Designing a minibinder against an actinomycete cupin

The target is a cupin from Actinomycetes, possibly a single domain of the full protein.

Target sequence: MKTATVDTAERGRSPLGAHIRFLMSGPHGNMIHSTVPAGMVGHACHFRTIDEYWFVLAGEGEVWRRAKDGHESVTQLVPGVCVDIPLGTAFQYRCSGPAPLVFTCTAMPPWPGDDEAVLVQGPWAPQLGPGSTPPDRE

Starting minibinder, 80 residues: QRYVRLSKEDRDEILAFLRRLVGEGADPDVLFMLEFEAEDLANGEISLESFIKMVRLIAQASDEEAAAVRRLVEELARRQ

Predicted complex (target, then binder):
Amino acid sequence: MKTATVDTAERGRSPLGAHIRFLMSGPHGNMIHSTVPAGMVGHACHFRTIDEYWFVLAGEGEVWRRAKDGHESVTQLVPGVCVDIPLGTAFQYRCSGPAPLVFTCTAMPPWPGDDEAVLVQGPWAPQLGPGSTPPDRE
Amino acid sequence: QRYVRLSKEDRDEILAFLRRLVGEGADPDVLFMLEFEAEDLANGEISLESFIKMVRLIAQASDEEAAAVRRLVEELARRQ
């Protein structure tokens, strides 16, 4: 049996630029804590092999999703909201409030590595951290 | 892209500057992200340019504040 706390969890980056803390990993799935700074817009992507469930802990944001059948939606992310990212669903998230957007993300089966996210076109222009290398615009 | 290697003491000096920049009541999640970026910078995991971009985003830093952070990092790297 394992117990983890967000304060002492190992750190990492998602391929989409979010700051992550690794909460739990097992043979059937894994869970991370994801922190997205105000103003960040992730890359749009779909997954190759996994489903994800997200549960929002803090902040405000949005997720765009396009299902395999072409149905699209934009869902508001506020504390208590749960959304899924089924395999093959295109999605893009952004933090739209003044505070960081914070959510747990459970992958099923376990996250297999950085090749999992396949970039696609989404409705918003990405604004990212180190996972992107655009020119400095200062 | 420029990469640096900084001591733990120099990383902590950068963190102290960033904490002053965002203020005493800063959101713990903001502080977490800034600590993460400073550690990656010091370990050579991200470039100076990427670090400054993330400081602008995470701390919502002005051009002047971002330039001040850049100058501090450059000074500390020169001392190595």

All structures and binding outcomes described here are computed predictions, not measurements.

1. The first trial gives the binder aspartate in place of Glu35, in helix 2, and glutamine in place of Ser50, in helix 3. The predicted effect, relative to the starting design, is positive. Asp35 is shorter than glutamate by a methylene group but keeps the salt bridge to the target's Arg11. Ser50 has no lasting contact with the target, whereas the longer Gln50 reaches the target's Pro130 and rests against it. This added packing is a plausible source of the gain, although neither mutation is tested alone. Both are carried forward into the baseline, the best design so far, on which each new trial is built.

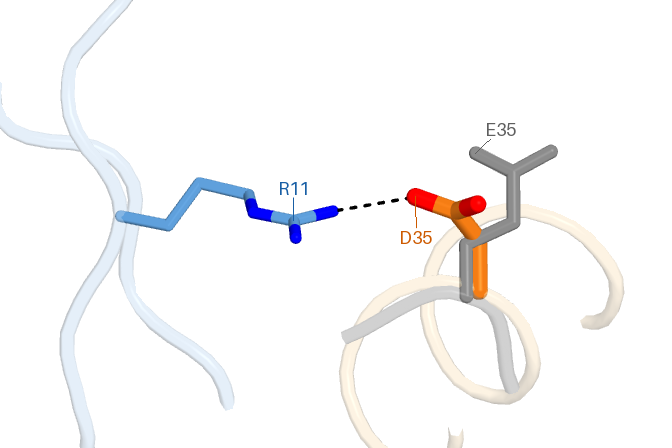
Aspartate in place of the binder's Glu35 is shown with the target's Arg11, with the old side chain in gray, the new one in orange and the target residue in blue. These views use one predicted model apiece and draw its polar contacts as dashes; a bond that most other predictions lack is treated as absent in the text.

2. Serine in place of Asp27, in a binder loop, is combined with tryptophan in place of Phe36, in helix 2. The pair is disfavored by the calculation, and the baseline stands. Asp27 only grazes the target's Ala99 and Pro100, and serine remains just as marginal at Pro100. Phe36 lies against the target's Arg11, Gly12, Arg13 and His19; tryptophan keeps these partners and extends to Ile20. Touching more of the target therefore need not improve a design. The larger ring may fit less comfortably, or the loop may miss its aspartate, but the trial cannot separate these effects.

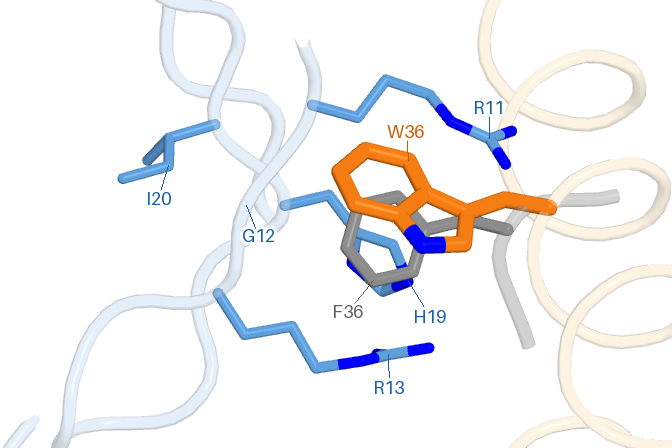
Tryptophan in place of the binder's Phe36 is shown with the target's Arg11, Gly12, Arg13, His19 and Ile20.

3. The binder receives tryptophan in place of Ile46, in a loop, and phenylalanine in place of Leu57, in helix 3. By the model, this variant is less likely to bind, and it is set aside. Ile46 sits against the target's Pro130, while tryptophan meets Arg13 and Pro135 instead. At binder position 57, phenylalanine retains the target's Gly39 and Met40 but trades Pro37 for Gln127 and Gly129. Each aromatic replacement thus gives up a contact between an aliphatic side chain and a proline ring, and either loss could contribute to the result.

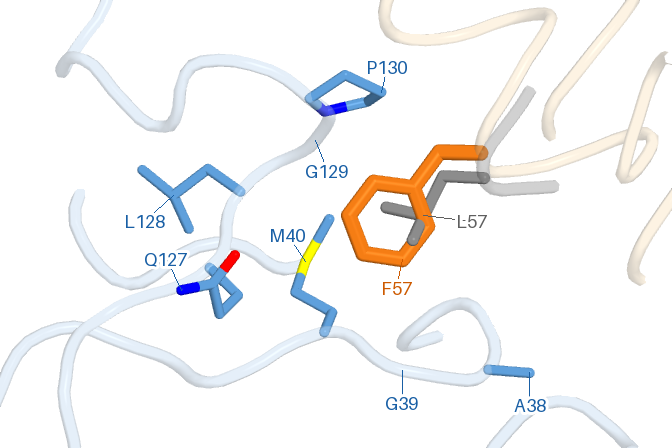
Phenylalanine in place of the binder's Leu57 is shown with target residues including Gly39, Met40, Gln127 and Gly129.

4. Glutamate in place of the binder's Phe36 is predicted to be very harmful and is not kept. The model finds no reliable placement for this variant on the target, so its contacts cannot be described. In the baseline, the phenyl ring covers the target's strand residues Arg11, Gly12, Arg13 and His19. An acid might seem a natural partner for these arginines, but arginine also offers a flat face and a hydrocarbon stem for packing. The result suggests that this spot needs a ring to cover it more than it needs an opposite charge.

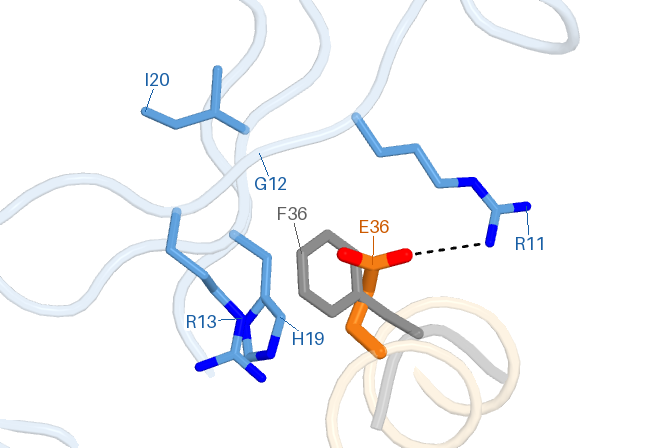
Glutamate in place of the binder's Phe36 is shown with the target's Arg11, Gly12, Arg13, His19 and Ile20.

5. Alanine in place of Asp40, in the binder's helix 2, is expected to enhance affinity. Asp40 forms a salt bridge with the target's Arg13, which alanine only brushes, so the contacts alone do not explain the gain. One possibility is that the bridge adds little, since the binder's Glu37 also pairs with Arg13, while alanine suits a helix better and eases the crowding of negative charges. Ala40 joins the baseline.

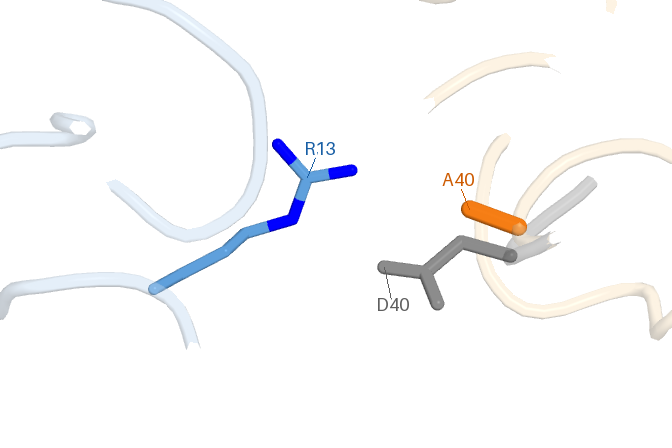
Alanine in place of the binder's Asp40 is shown with the target's Arg13.

6. Helix 3 of the binder takes methionine in place of Lys53 and serine in place of Met54. The predicted effect is negative, and neither mutation is retained. Lys53 donates a hydrogen bond to the backbone of the target's Leu128; methionine has no side-chain donor and lies against the target's Pro135 instead. Met54 covers the target's Gly129 and Pro130, but the small serine reaches only Pro130. Elsewhere, the binder's Ile46 loses the target's Pro130, while its Leu57 gains the target's Pro37. A looser hold on the loop around Pro130 is a reasonable explanation, though it cannot be assigned to either mutation.

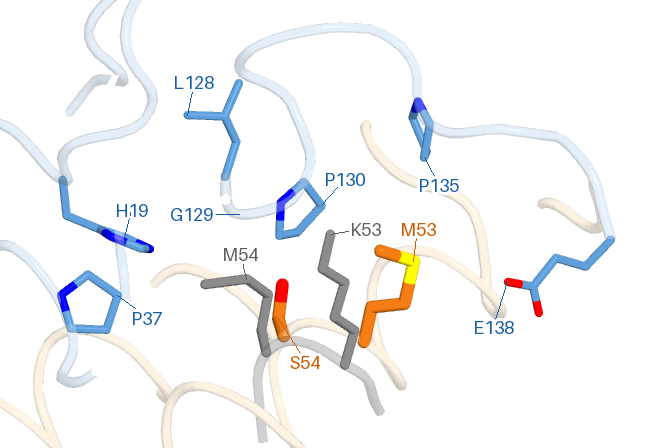
Serine in place of the binder's Met54 and methionine in place of its Lys53 are shown with target residues including Leu128, Gly129, Pro130 and Pro135.

7. Proline in place of Val30 and serine in place of Phe32, both in the binder's helix 2, are strongly disfavored by the calculation. Val30 touches the target's Pro100, whereas the new proline has no stable partner. Phe32 spreads across the target's Arg11, His19, Arg21 and Thr35, while serine scarcely reaches Arg11 and Arg21. The binder shifts, and its Asp29 loses a salt bridge to the target's Arg21 along with packing against Thr35 and Pro100. New contacts, from binder Pro28 to target Pro100 and binder Glu37 to target His19, do not make up the difference. Both the missing ring and proline's tendency to disturb helices may matter. The baseline is unchanged.

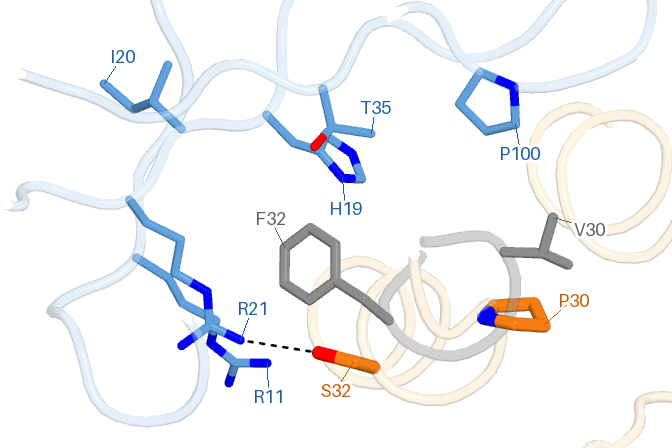
Serine in place of the binder's Phe32 and proline in place of its Val30 are shown with target residues including Arg11, His19, Arg21, Thr35 and Pro100.

8. Glycine in place of Arg56, in the binder's helix 3, is predicted to be harmless but brings no gain. Neither residue makes a persistent contact with the target, which may be why the position tolerates even glycine, usually a poor helix former. The baseline keeps Arg56.

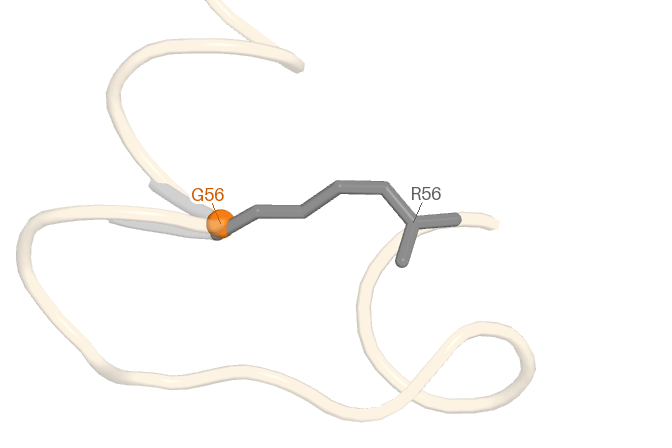
Glycine in place of the binder's Arg56 is shown, with no target residue near enough to draw.

9. With glutamate in place of Ala67, in the binder's helix 4, the design is about as likely to bind as before, by the model. This position does not engage the target with either side chain. The binder's Leu57 picks up contacts with the target's Pro37 and Met40, but these come with no clear benefit, and the mutation is not adopted.

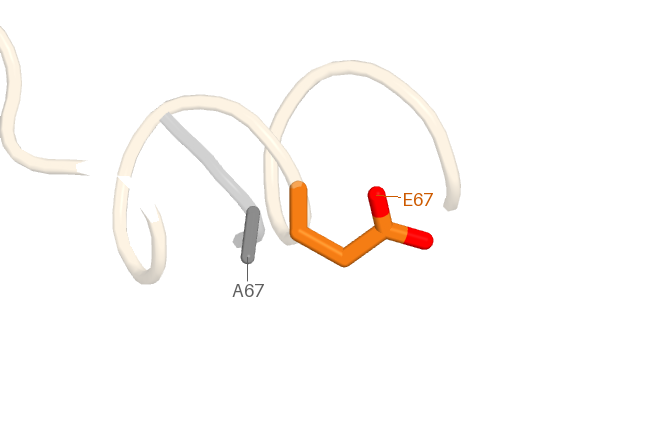
Glutamate in place of the binder's Ala67 is shown, with no target residue close enough to appear.

10. Glutamine in place of Glu39, in the binder's helix 2, has a neutral predicted effect. Glutamine preserves the size of glutamate but removes its charge, and the salt bridge to the target's Arg11 fades to a glancing contact. That bridge appears dispensable, perhaps because the binder's Asp35 also pairs with Arg11. Glu39 stays in the baseline.

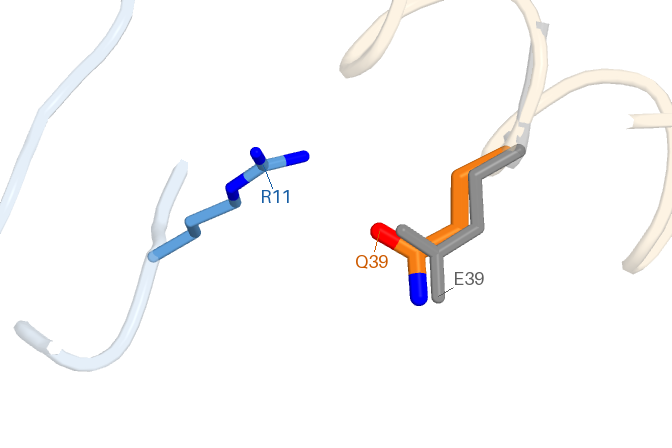
Glutamine in place of the binder's Glu39 is shown with the target's Arg11.

11. Tyrosine in place of Met33, in the binder's helix 2, is expected to reduce affinity sharply. Met33 nestles among the target's His19, Thr35, Pro37 and Pro100, whereas the tyrosine variant yields no trustworthy bound arrangement. Methionine is slender and flexible, and a rigid ring with a polar tip probably cannot adapt to the same space. The baseline retains Met33.

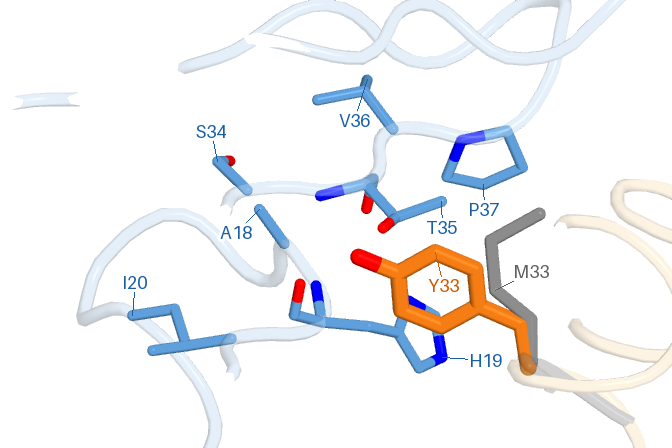
Tyrosine in place of the binder's Met33 is laid onto the earlier design's pose, with target residues including His19, Thr35 and Pro37.

12. Serine in place of Asp10, in the binder's helix 1, is favored by the calculation. Neither side chain has a steady partner on the target, so the contacts offer no explanation. An indirect effect on the binder's fold or overall charge is possible. Ser10 becomes part of the baseline.

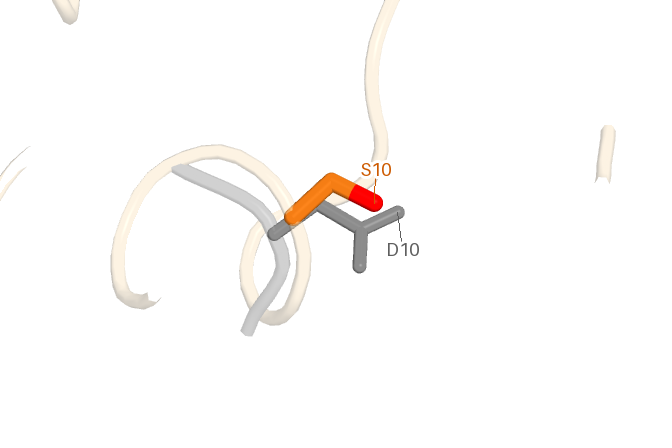
Serine in place of the binder's Asp10 is shown, with no target residue near enough to draw.

13. Alanine in place of Asp29, in the binder's helix 2, leaves predicted binding about the same. In the current baseline, Asp29 rests against the target's Thr35 and Pro100, without the salt bridge to Arg21 seen earlier. Alanine keeps only Pro100, while the binder's Leu57 gains contact with the target's Pro37. The carboxylate seems to contribute little here, but removing it offers no advantage, and Asp29 stays.

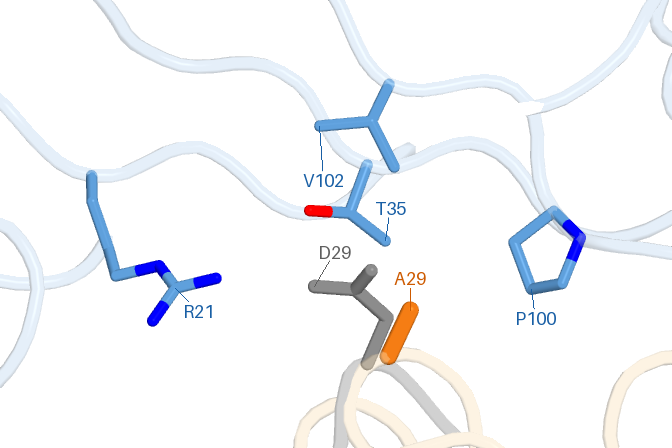
Alanine in place of the binder's Asp29 is shown with the target's Arg21, Thr35, Pro100 and Val102.

14. Glutamate in place of the binder's Ala67 is tried again, now on the baseline containing Ser10. The predicted effect is once more neutral. Position 67 still makes no sustained contact with the target, consistent with its tolerance of an added charge, and alanine is retained.

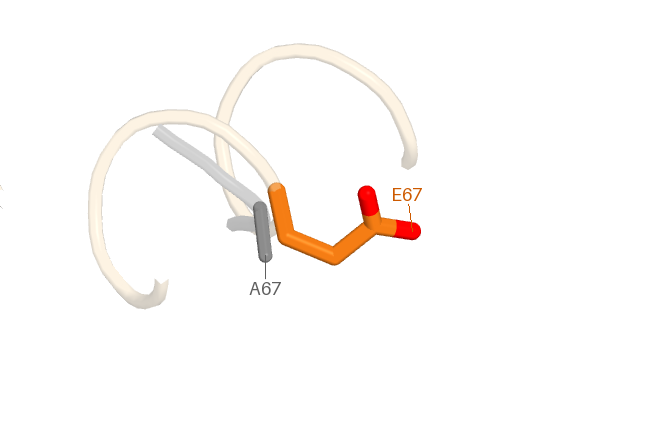
Glutamate in place of the binder's Ala67 is shown, with the target too distant to draw.

15. Alanine in place of the binder's Asp29 is paired with valine in place of its Ile46. The combination is predicted to be harmful and is dropped. Ala29 again keeps the target's Pro100 and loses Thr35, while Val46 gives up the target's Pro130 and only skims Arg13. The binder's Lys53 also loses its hydrogen bond to the backbone of target Leu128, although binder Leu57 gains target Pro37. Because Ala29 alone is neutral in trial 13, suspicion falls on the valine or on an interaction between the mutations.

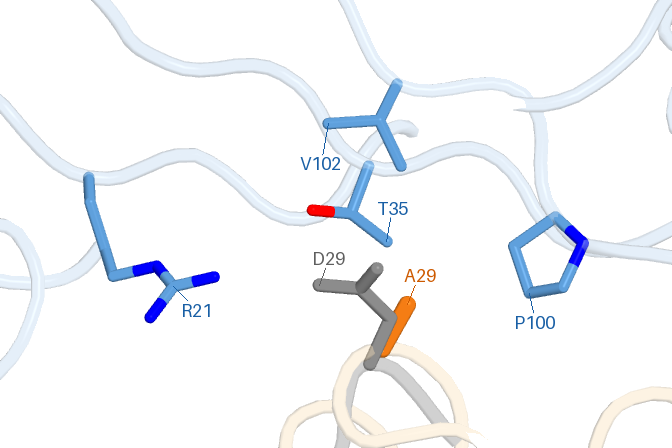
Alanine in place of the binder's Asp29 is shown beside the target's Arg21, Thr35, Pro100 and Val102.

16. Valine in place of the binder's Ile46, on its own, is disfavored by the calculation and is not kept. Packing against the target's Pro130 again gives way to a faint touch on Arg13, and the contact gained between binder Leu57 and target Pro37 does not compensate. Valine is therefore enough to produce a setback like that of trial 15. It has just one carbon fewer than isoleucine, and the much larger tryptophan of trial 3 also loses Pro130, which suggests that this contact depends on a close match of shape.

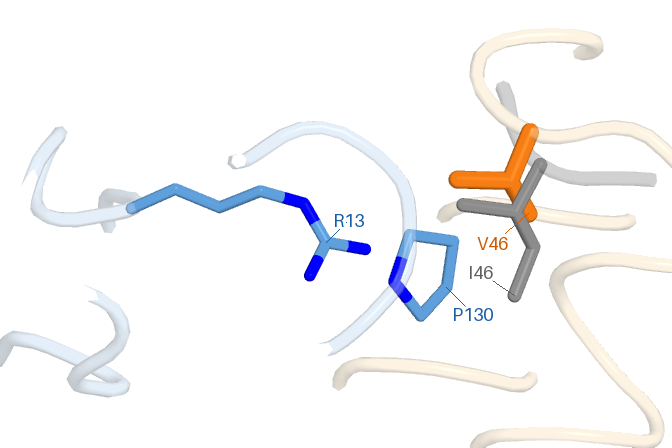
Valine in place of the binder's Ile46 is shown with the target's Arg13 and Pro130.

The best design overall is the baseline set in trial 12, which by the model is far more likely to bind than the starting design. It carries serine in place of Asp10, aspartate in place of Glu35, alanine in place of Asp40 and glutamine in place of Ser50, and its interface is predicted with confidence.

Final sequence: QRYVRLSKESRDEILAFLRRLVGEGADPDVLFMLDFEAEALANGEISLEQFIKMVRLIAQASDEEAAAVRRLVEELARRQ

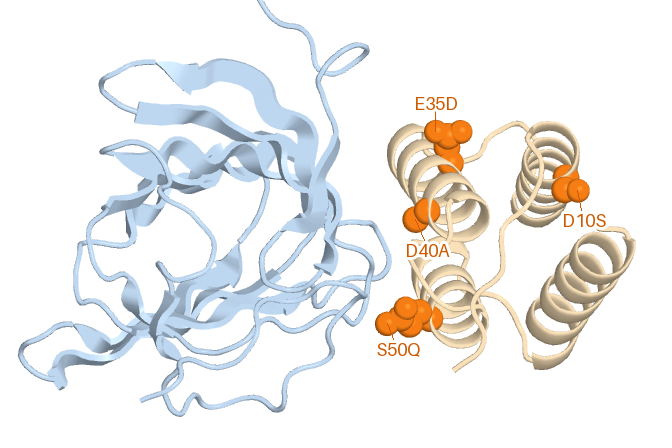
The whole final complex is shown with the target in pale blue, the binder in pale orange and the side chains that differ from the start as orange spheres.

Against this target, the predictions favor a binder whose helix 2 presents a closely fitted nonpolar face. Phe32 and Phe36 cover the target's strands around His19, and the flexible Met33 fits beside the target's Thr35, Pro37 and Pro100. The evidence is most direct for Met33 and Phe36, since Phe32 is changed only together with Val30. At the edge of this face, the binder's acidic Asp35 and Glu37 pair with the target's Arg11 and Arg13, respectively. Further acids are less useful: the charge at binder position 29 or 39 appears optional, and alanine is preferred to aspartate at 40.

The predictions also favor a hold on the target's loop from Leu128 to Pro130. The binder's Ile46, Gln50 and Met54 supply side chains long enough to meet the proline, and its Lys53 donates a hydrogen bond to the loop's backbone; of these, only Ile46 is tested alone. Away from the interface, binder positions 56 and 67 tolerate the mutations tried, and serine is favored at 10 for reasons the contacts do not reveal. The calculations argue against an acid at 36, tyrosine at 33 and valine at 46. They also disfavor, as pairs, Pro30 with Ser32, Ser27 with Trp36, Trp46 with Phe57, and Met53 with Ser54. Overall, they reward preserving well-matched nonpolar packing over adding bulk or keeping every salt bridge.